# A nanobody against a helical face of a Chlamydia reductase

The chemical problem at this site is to cover an exposed hydrophobic patch while accommodating the polar and charged groups around it. A helix presents phenylalanine and valine among glutamines and glutamates, and the adjoining strands add aromatic rings, a lysine and an aspartate. The target is the FAD-binding PCMH-type domain of UDP-N-acetylenolpyruvoylglucosamine reductase from Chlamydia felis, and the binder is a 115-residue nanobody.

Target sequence: RIGGPANYFKEVNSAEEAQQVIQFLYSQNYPFIIVGKGSNCLFDDQGFDGFVLYNNIQKKEFLSETTIKVYSGMSFSFLGKTLSSSGYSGLEFAVGIPGSVGGAVFMNAGIGNQDIASAIESVEAINSNGDIISYQAAELEFGYRRSRFQNSKEFILSATFRLSKS

Starting nanobody: QVQLQESGGGLVQPGGSLRLSCAASGSISSFIATGWYRQPPGKQREWVATIFSVGLKFYADSVKGRFAISRDNAKNTVYLQMNDLKPEDTAVYYCNAYKRGRDSWGQGTQVTVSS

In silico complex, binder last:
């Protein structure tokens, strides 16, 4: 339970940690959920009976002048503010969205007519075997507040976004 | 295929301690996870503790704070230090090593906690 002893709550700080833990939990058929920044993770005694993995993998990297890879533990709103302040457009809507990049991808988060789907190029996820799989935007099955990840227990590792310099 | 041999079980009074060892016939450094399971009398095998090669350790709620898992890659051995033992800890304890798509199991060692 998340509100009790920390045995079921573990912080994950690297891709390697995530790969080993996810692979193990699947191999043993243990239930788990992934939570991130800004999540309310309070459970009572009759709440979630399994592992709660806190995603704390935080880093970002420009792959080109207009393409940025962001790890899923980053704050989405802070990312949006930082990029806008540096003269990039494409993720301004993120400023109004609480939570992590991973959570935003999971829900196809958005405001108005902009959402993750409008800016995303690709996502890396960790599958049940511990392999890192890259999904192009068309493979993510985005819809209103939906993504492929709601039907899988893949760990969203990173997202690559298209940007414009303005 | 690696072979696992448990040792260190026995009879102990409530409140006592035991240290279980699991010796592997080959390198354990390549295994993603190594750990301990137990089968109490008349019950199904249940998970006890796991140590990952990256150093993370997970414990079942029933043993947290009382048991400590560790591993020594140079000796190819996994340990379970069991403190403050209770009658409900009575079980056959099994060592497990997991590597992508494969589990290796030991034959088990009996732990009996009885006054």
């Amino acid at each position: 339970r998340i509100g009790g002893p920390a045995n079921y709550f573990k912080e994950v700080n690297s891709a390697e940690e995530a790969q080993q833990v996810i692979q193990f939990l699947y191999s043993q058929n243990y239930p788990f959920i992934i939570v991130g920044k800004g999540s309310n993770c309070l459970f009572d005694d009759q709440g979630f009976d399994g592992f709660v993995l806190y995603n704390n993998i935080q880093k970002k990297e420009f792959l080109s002048e207009t393409t940025i890879k962001v790890y899923s533990g980053m704050s989405f709103s802070f990312l949006g503010k930082t990029l806008s302040s540096s003269g990039y457009s494409g993720l301004e809507f993120a400023v109004g969205i609480p939570g992590s990049v991973g959570g935003a991808v999971f829900m196809n988060a958005g405001i108005g007519n902009q959402d993750i789907a409008s800016a995303i190029e690709s996502v890396e996820a960790i599958n049940s075997n511990g392999d890192i799989i890259s999904y192009q935007a068309a493979e993510l099955e985005f819809g209103y507040r939906r993504s492929r990840f709601q039907n899988s227990k893949e760990f969203i590792l990173s997202a690559t976004f298209r940007l414009s310099k303005s | 295929q690696v072979q696992l041999q448990e040792s260190g079980g026995g009879l102990v009074q409530p409140g006592g301690s035991l240290r279980l060892s699991c010796a592997a016939s080959g390198s354990i450094s390549s295994f993603i996870a190594t750990g301990w399971y137990r089968q109490p009398p008349g019950k199904q095998r249940e998970w006890v503790a796991t140590i990952f090669s990256v150093g993370l350790k997970f414990y079942a709620d029933s043993v947290k704070g009382r048991f400590a898992i560790s591993r020594d890659n140079a000796k190819n051995t996994v340990y379970l230090q069991m403190n403050d033992l209770k009658p409900e800890d009575t079980a056959v304890y099994y060592c497990n090593a997991y590597k992508r798509g494969r589990d290796s199991w030991g034959q088990g060692t009996q732990v009996t906690v009885s006054s």

All structures and effects on binding here are computed rather than measured. Numbering runs sequentially along each chain, without an antibody scheme.

At the start, the nanobody's CDR2 lies across target Q20, V21 and F24 and reaches the strand carrying K10. Its CDR3 meets target Q23, S27 and D131, while framework Y37 hydrogen-bonds to target Q28. Each step modifies the working design, meaning the best so far, and every swap is in the binder.

## 1. F58→M

Given F58→M, the model expects improved binding. Methionine at this CDR2 position covers the same target residues as the ring, K10, V21 and F51, and binder L56 now also rests against K10. A flexible chain may fit this surface more comfortably, though the contacts hardly distinguish the two. The swap is kept.

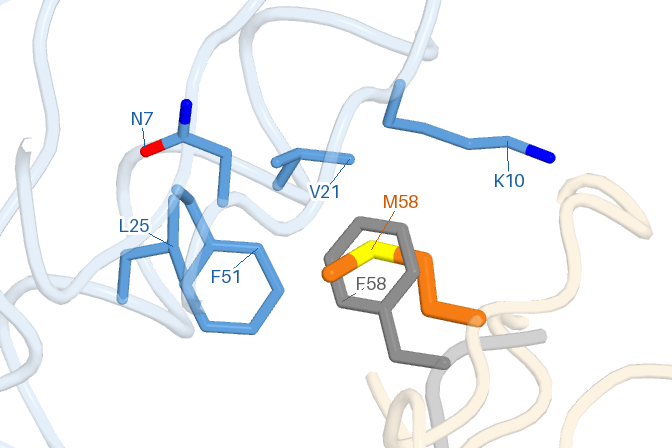
F58→M, with the old side chain in gray, the new one in orange, and target N7, K10, V21, L25 and F51 in blue. Each close-up shows one of several predicted models, with close polar atoms joined by dashes; the description keeps to bonds found in a majority of the models.

## 2. Y98→L

The takeaway for Y98→L is that predicted binding improves. In the working design this CDR3 tyrosine lies against target S27, whereas leucine reaches both S27 and F24. Binder W47 and M58 also close on F24 as A33 leaves it, and binder I32 picks up target Q23. Better enclosure of the exposed phenylalanine is the likely benefit, and L98 is carried forward.

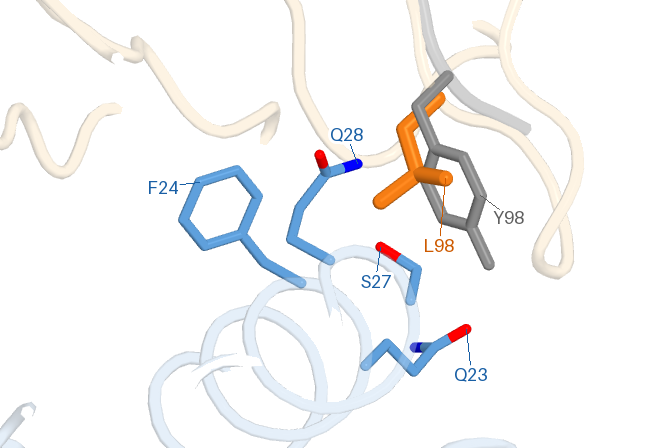
Y98→L beside target Q23, F24, S27 and Q28.

## 3. R100→K

With R100→K, the nanobody is predicted to bind comparably to the working design. Lysine preserves the CDR3 salt bridge to target D131 but lacks arginine's hydrogen bond to the backbone of target N129, which suggests that bond adds little. Arginine stays.

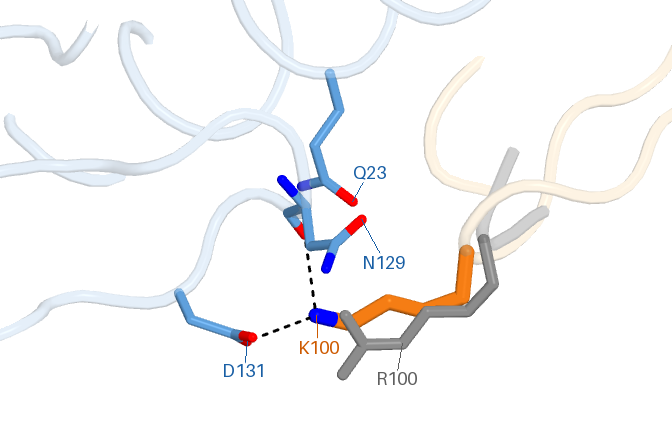
R100→K near target Q23, N129 and D131.

## 4. L98→I

For L98→I, the model expects essentially unaltered binding. Isoleucine keeps target F24 and trades S27 for Q28. Binder I32 gains contact with F24, and R100 loses its bond to target N129. Either aliphatic shape seems acceptable here, and leucine is retained.

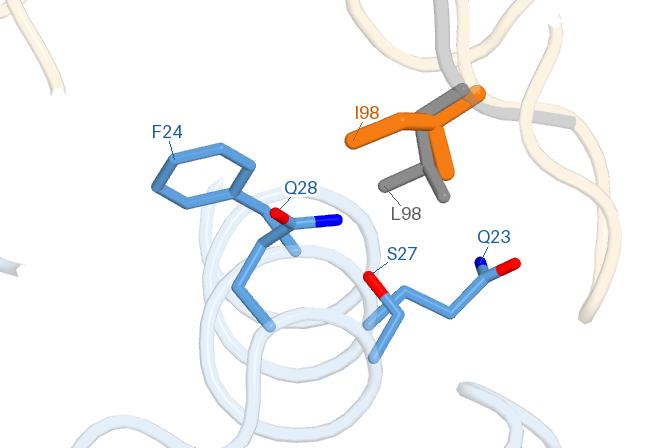
L98→I against target Q23, F24, S27 and Q28.

## 5. F52→M

Predicted binding deteriorates with F52→M. The CDR2 ring spans target Q20, V21 and F24, but methionine holds only V21 and F24, and the pose shifts. Binder S53 loses its backbone bond to target Q20, and W47 leaves target Y8 and F24. New contacts from binder A33 to F24 and from V54 to target K10 apparently fail to compensate. I suspect the broad, rigid ring helps seat the loop, and F52 stays.

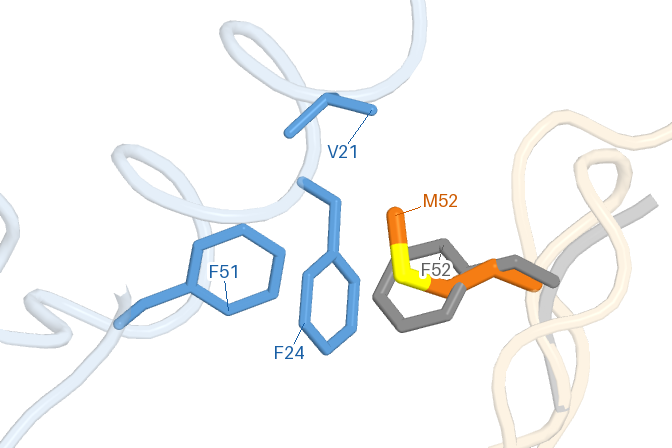
F52→M, with the old binder laid onto the new pose, near target V21, F24 and F51.

## 6. S53→H

The S53→H variant is a weaker predicted binder than the working design. This CDR2 serine hydrogen-bonds to target Q20 through both backbone and side chain, while histidine keeps only the backbone bond. Binder R100 also lets go of target N129. The cost could come from the missing hydroxyl or from the ring's bulk, and the swap is dropped.

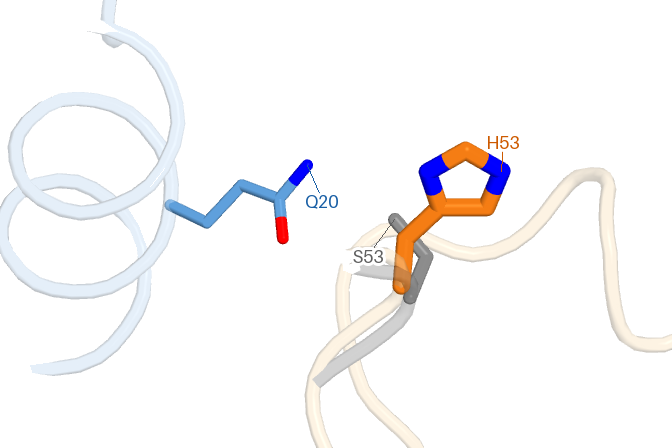
S53→H next to target Q20.

## 7. S53→G/R100→K/D103→N

Given S53→G/R100→K/D103→N, the model expects stronger binding. Glycine keeps the backbone bond to target Q20, and lysine keeps the salt bridge to target D131 without the N129 bond. In CDR3, D103 only grazes target Q28, and asparagine grazes S27 as well. Binder L98 gains target Q23.

Glycine also lacks a hydroxyl, so bulk now looks the likelier problem with histidine. R100→K alone changes little, but no single swap can take the credit here. All three enter the working design.

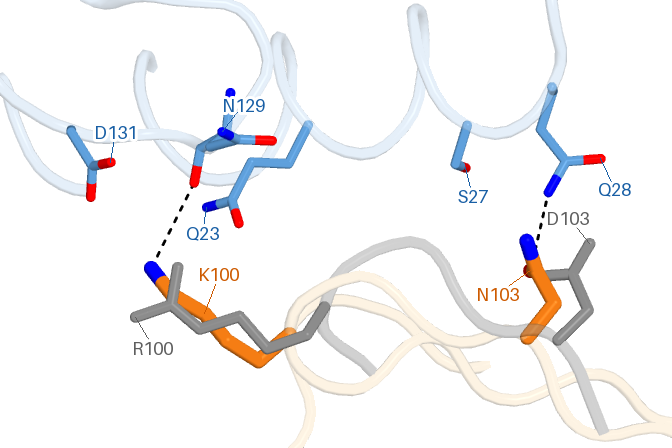
R100→K/D103→N with target Q23, S27, Q28, N129 and D131.

## 8. K57→L

Predicted binding holds steady with K57→L. This CDR2 residue hydrogen-bonds to target K10 through its backbone, which leucine does equally well, so the side chain probably matters little. Lysine remains.

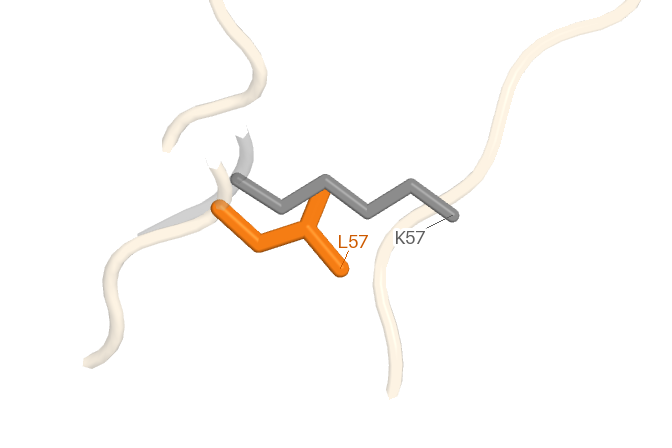
K57→L, with no target residue close enough to be drawn.

## 9. L98→R

With L98→R, the nanobody is a far weaker predicted binder. Leucine nestles against target Q23, F24 and S27, whereas arginine merely skims S27 and Q28. Binder M58 loses F24 too. A long, charged chain seems a poor cover for this hydrophobic spot, and leucine stays.

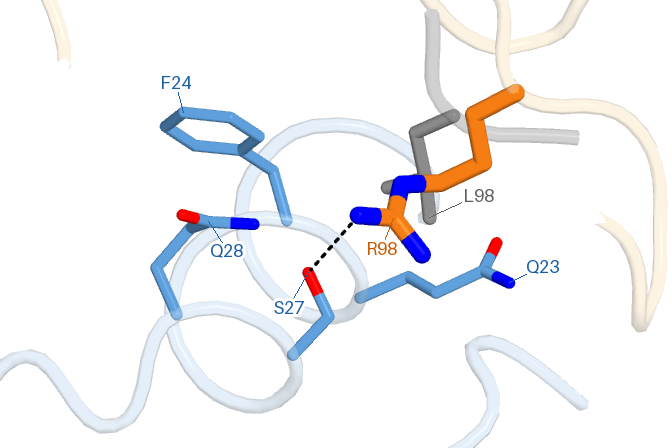
L98→R beside target Q23, F24, S27 and Q28.

## 10. F52→L/Y59→F/K100→Y

For F52→L/Y59→F/K100→Y, the model expects greatly diminished binding. Leucine at 52 retains target Q20 and V21 but misses F24. Tyrosine at 100 gives up the salt bridge to target D131 and finds no lasting partner, while CDR2 position 59 only brushes target Y8 with either ring. Binder L98 also loses target Q23. Positions 52 and 100 are the natural suspects, but their effects cannot be separated. The set is discarded.

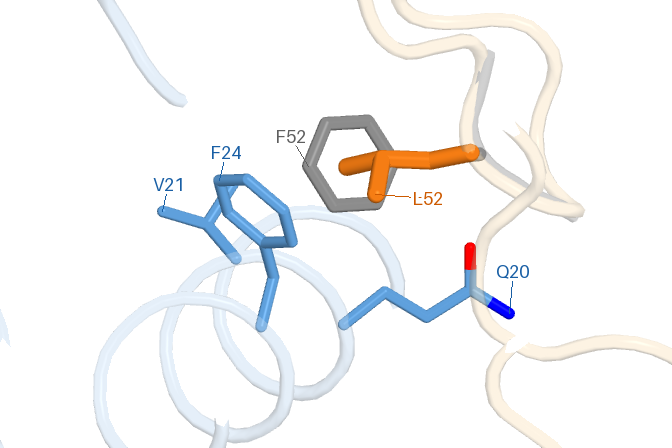
F52→L over target Q20, V21 and F24.

## 11. L98→F

The upshot of L98→F is that predicted binding deteriorates. The ring contacts target Q23 and S27 but loses F24. Binder I32 comes away from Q23, and Y37 no longer lies closely against target Q28. Like the original tyrosine, phenylalanine seems to have an awkward shape for this space, despite its hydrophobicity. Leucine is kept.

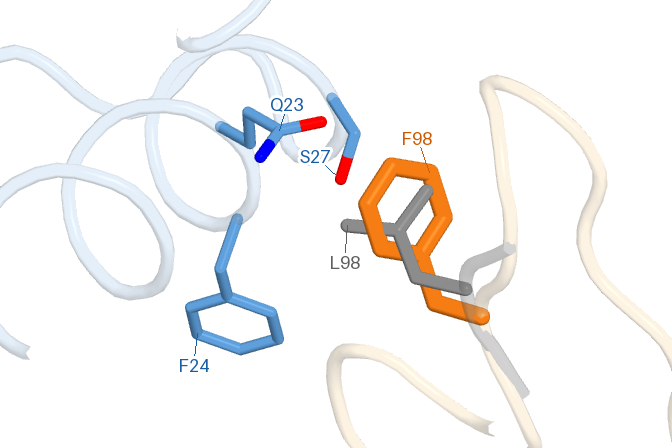
L98→F near target Q23, F24 and S27.

## 12. F52→M/L98→I/N103→D

The F52→M/L98→I/N103→D variant is predicted to bind far more weakly than the working design. This time methionine retains target Q20, V21 and F24. Isoleucine trades target Q23 for Q28, and aspartate gives up a glancing contact with target S27. Binder Y37 loosens against Q28, while M58 gains target Y8. These modest changes do not explain so large a drop, although M52 is also unfavorable alone. None is adopted.

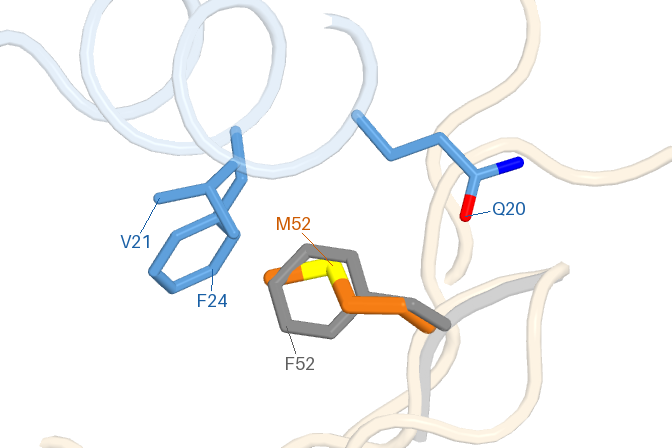
F52→M against target Q20, V21 and F24.

## 13. A33→L/K57→S/K100→Q

Given A33→L/K57→S/K100→Q, the model expects much weaker binding. In CDR1, alanine scarcely reaches target F24, whereas leucine presses on Q20 and F24. The pose shifts, and the binder loses the backbone bond from 57 to target K10, the salt bridge from 100 to target D131, and Y37's hold on target Q28. Binder I32, W47 and F52 find new partners. Leucine may wedge the surfaces out of register, but the other swaps could contribute. The working design is unchanged.

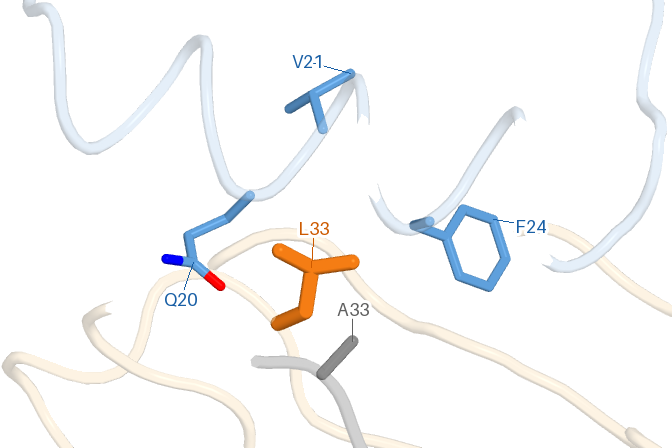
A33→L beside target Q20, V21 and F24.

## 14. L56→R

Predicted binding declines with L56→R. Arginine keeps this CDR2 position's contact with target K10, adding a salt bridge to target E17 and a hydrogen bond to the backbone of target E11. However, it also brings positive charge close to K10, and binder K57 loses its backbone bond there. Those costs plausibly outweigh the gains, and leucine stays.

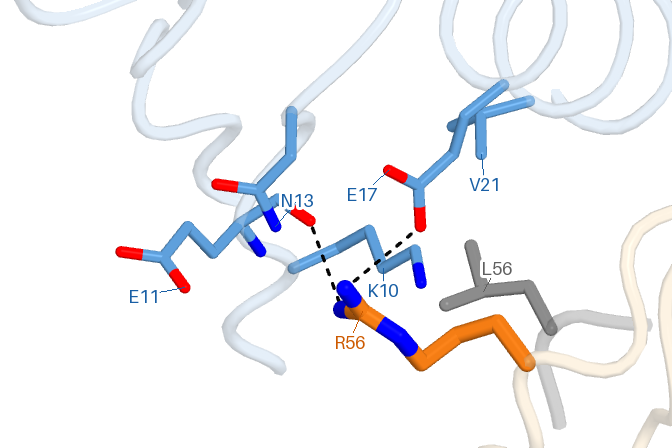
L56→R among target K10, E11, N13, E17 and V21.

## 15. L98→N

With L98→N, the nanobody is a much weaker binder in the model. Asparagine hydrogen-bonds to target S27 but gives up leucine's nonpolar contacts with Q23, F24 and S27. Binder W47 and M58 also leave F24, although A33 reaches it, and Y37 and W47 pick up target Y30 and F51, respectively. Asparagine is near leucine in size, so polarity is the likely problem. The swap is rejected.

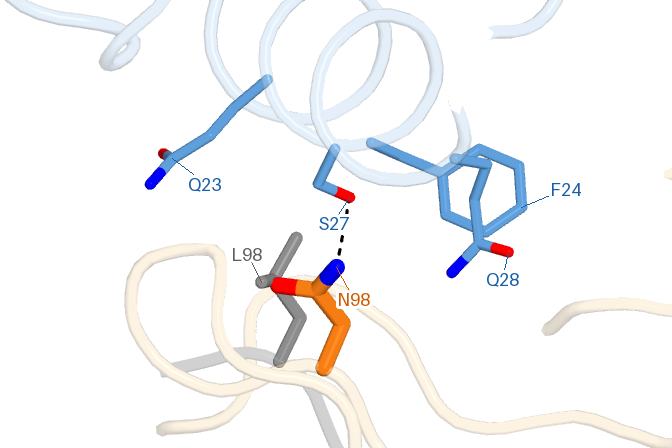
L98→N with target Q23, F24, S27 and Q28.

## 16. T50→I

For T50→I, the model expects about the same binding. Either side chain at this CDR2 position rests on target F24. Binder W47 loses F24 but gains a hydrogen bond to target Y30, perhaps an even trade. Threonine remains.

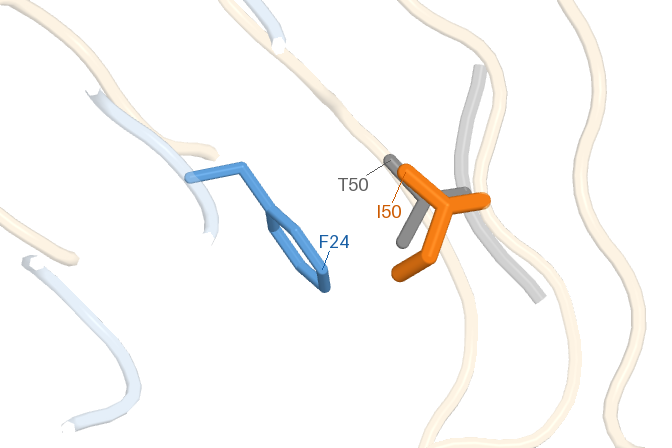
T50→I against target F24.

## What the target wants

The best design comes from step 7 and carries S53→G/F58→M/Y98→L/R100→K/D103→N. It is predicted to bind far better than the start, with a confidently modelled interface.

Final nanobody: QVQLQESGGGLVQPGGSLRLSCAASGSISSFIATGWYRQPPGKQREWVATIFGVGLKMYADSVKGRFAISRDNAKNTVYLQMNDLKPEDTAVYYCNALKKGRNSWGQGTQVTVSS

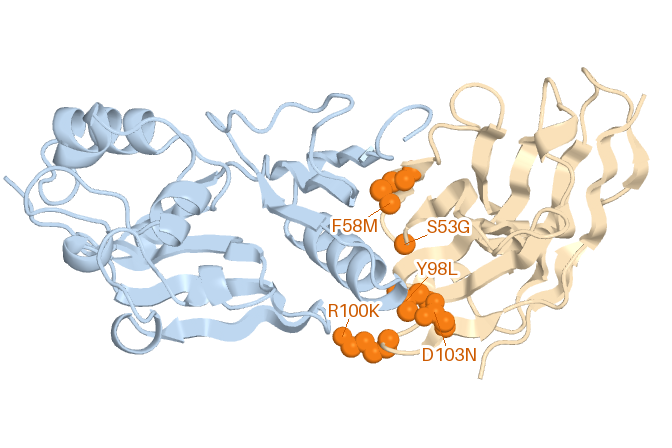
The final complex, with the target in pale blue, the binder in pale orange and side chains that differ from the start as orange spheres.

The predictions favor a snug, largely nonpolar collar around target F24, built from binder W47, T50, F52, M58 and L98. They prefer phenylalanine at 52, methionine over phenylalanine at 58, and a branched aliphatic chain at 98, where aromatic residues fare worse and arginine or asparagine far worse. Position 50 accepts threonine or isoleucine.

Around that collar, the favored designs keep backbone hydrogen bonds from binder 53 and 54 to target Q20 and from binder 57 to target K10, along with Y37's bond to target Q28. They have a small residue at 53 and a positive one at 100, facing target D131, though that charge is only ever removed alongside other swaps. The predictions argue against arginine at 56, beside target K10, and more tentatively against added bulk at 33.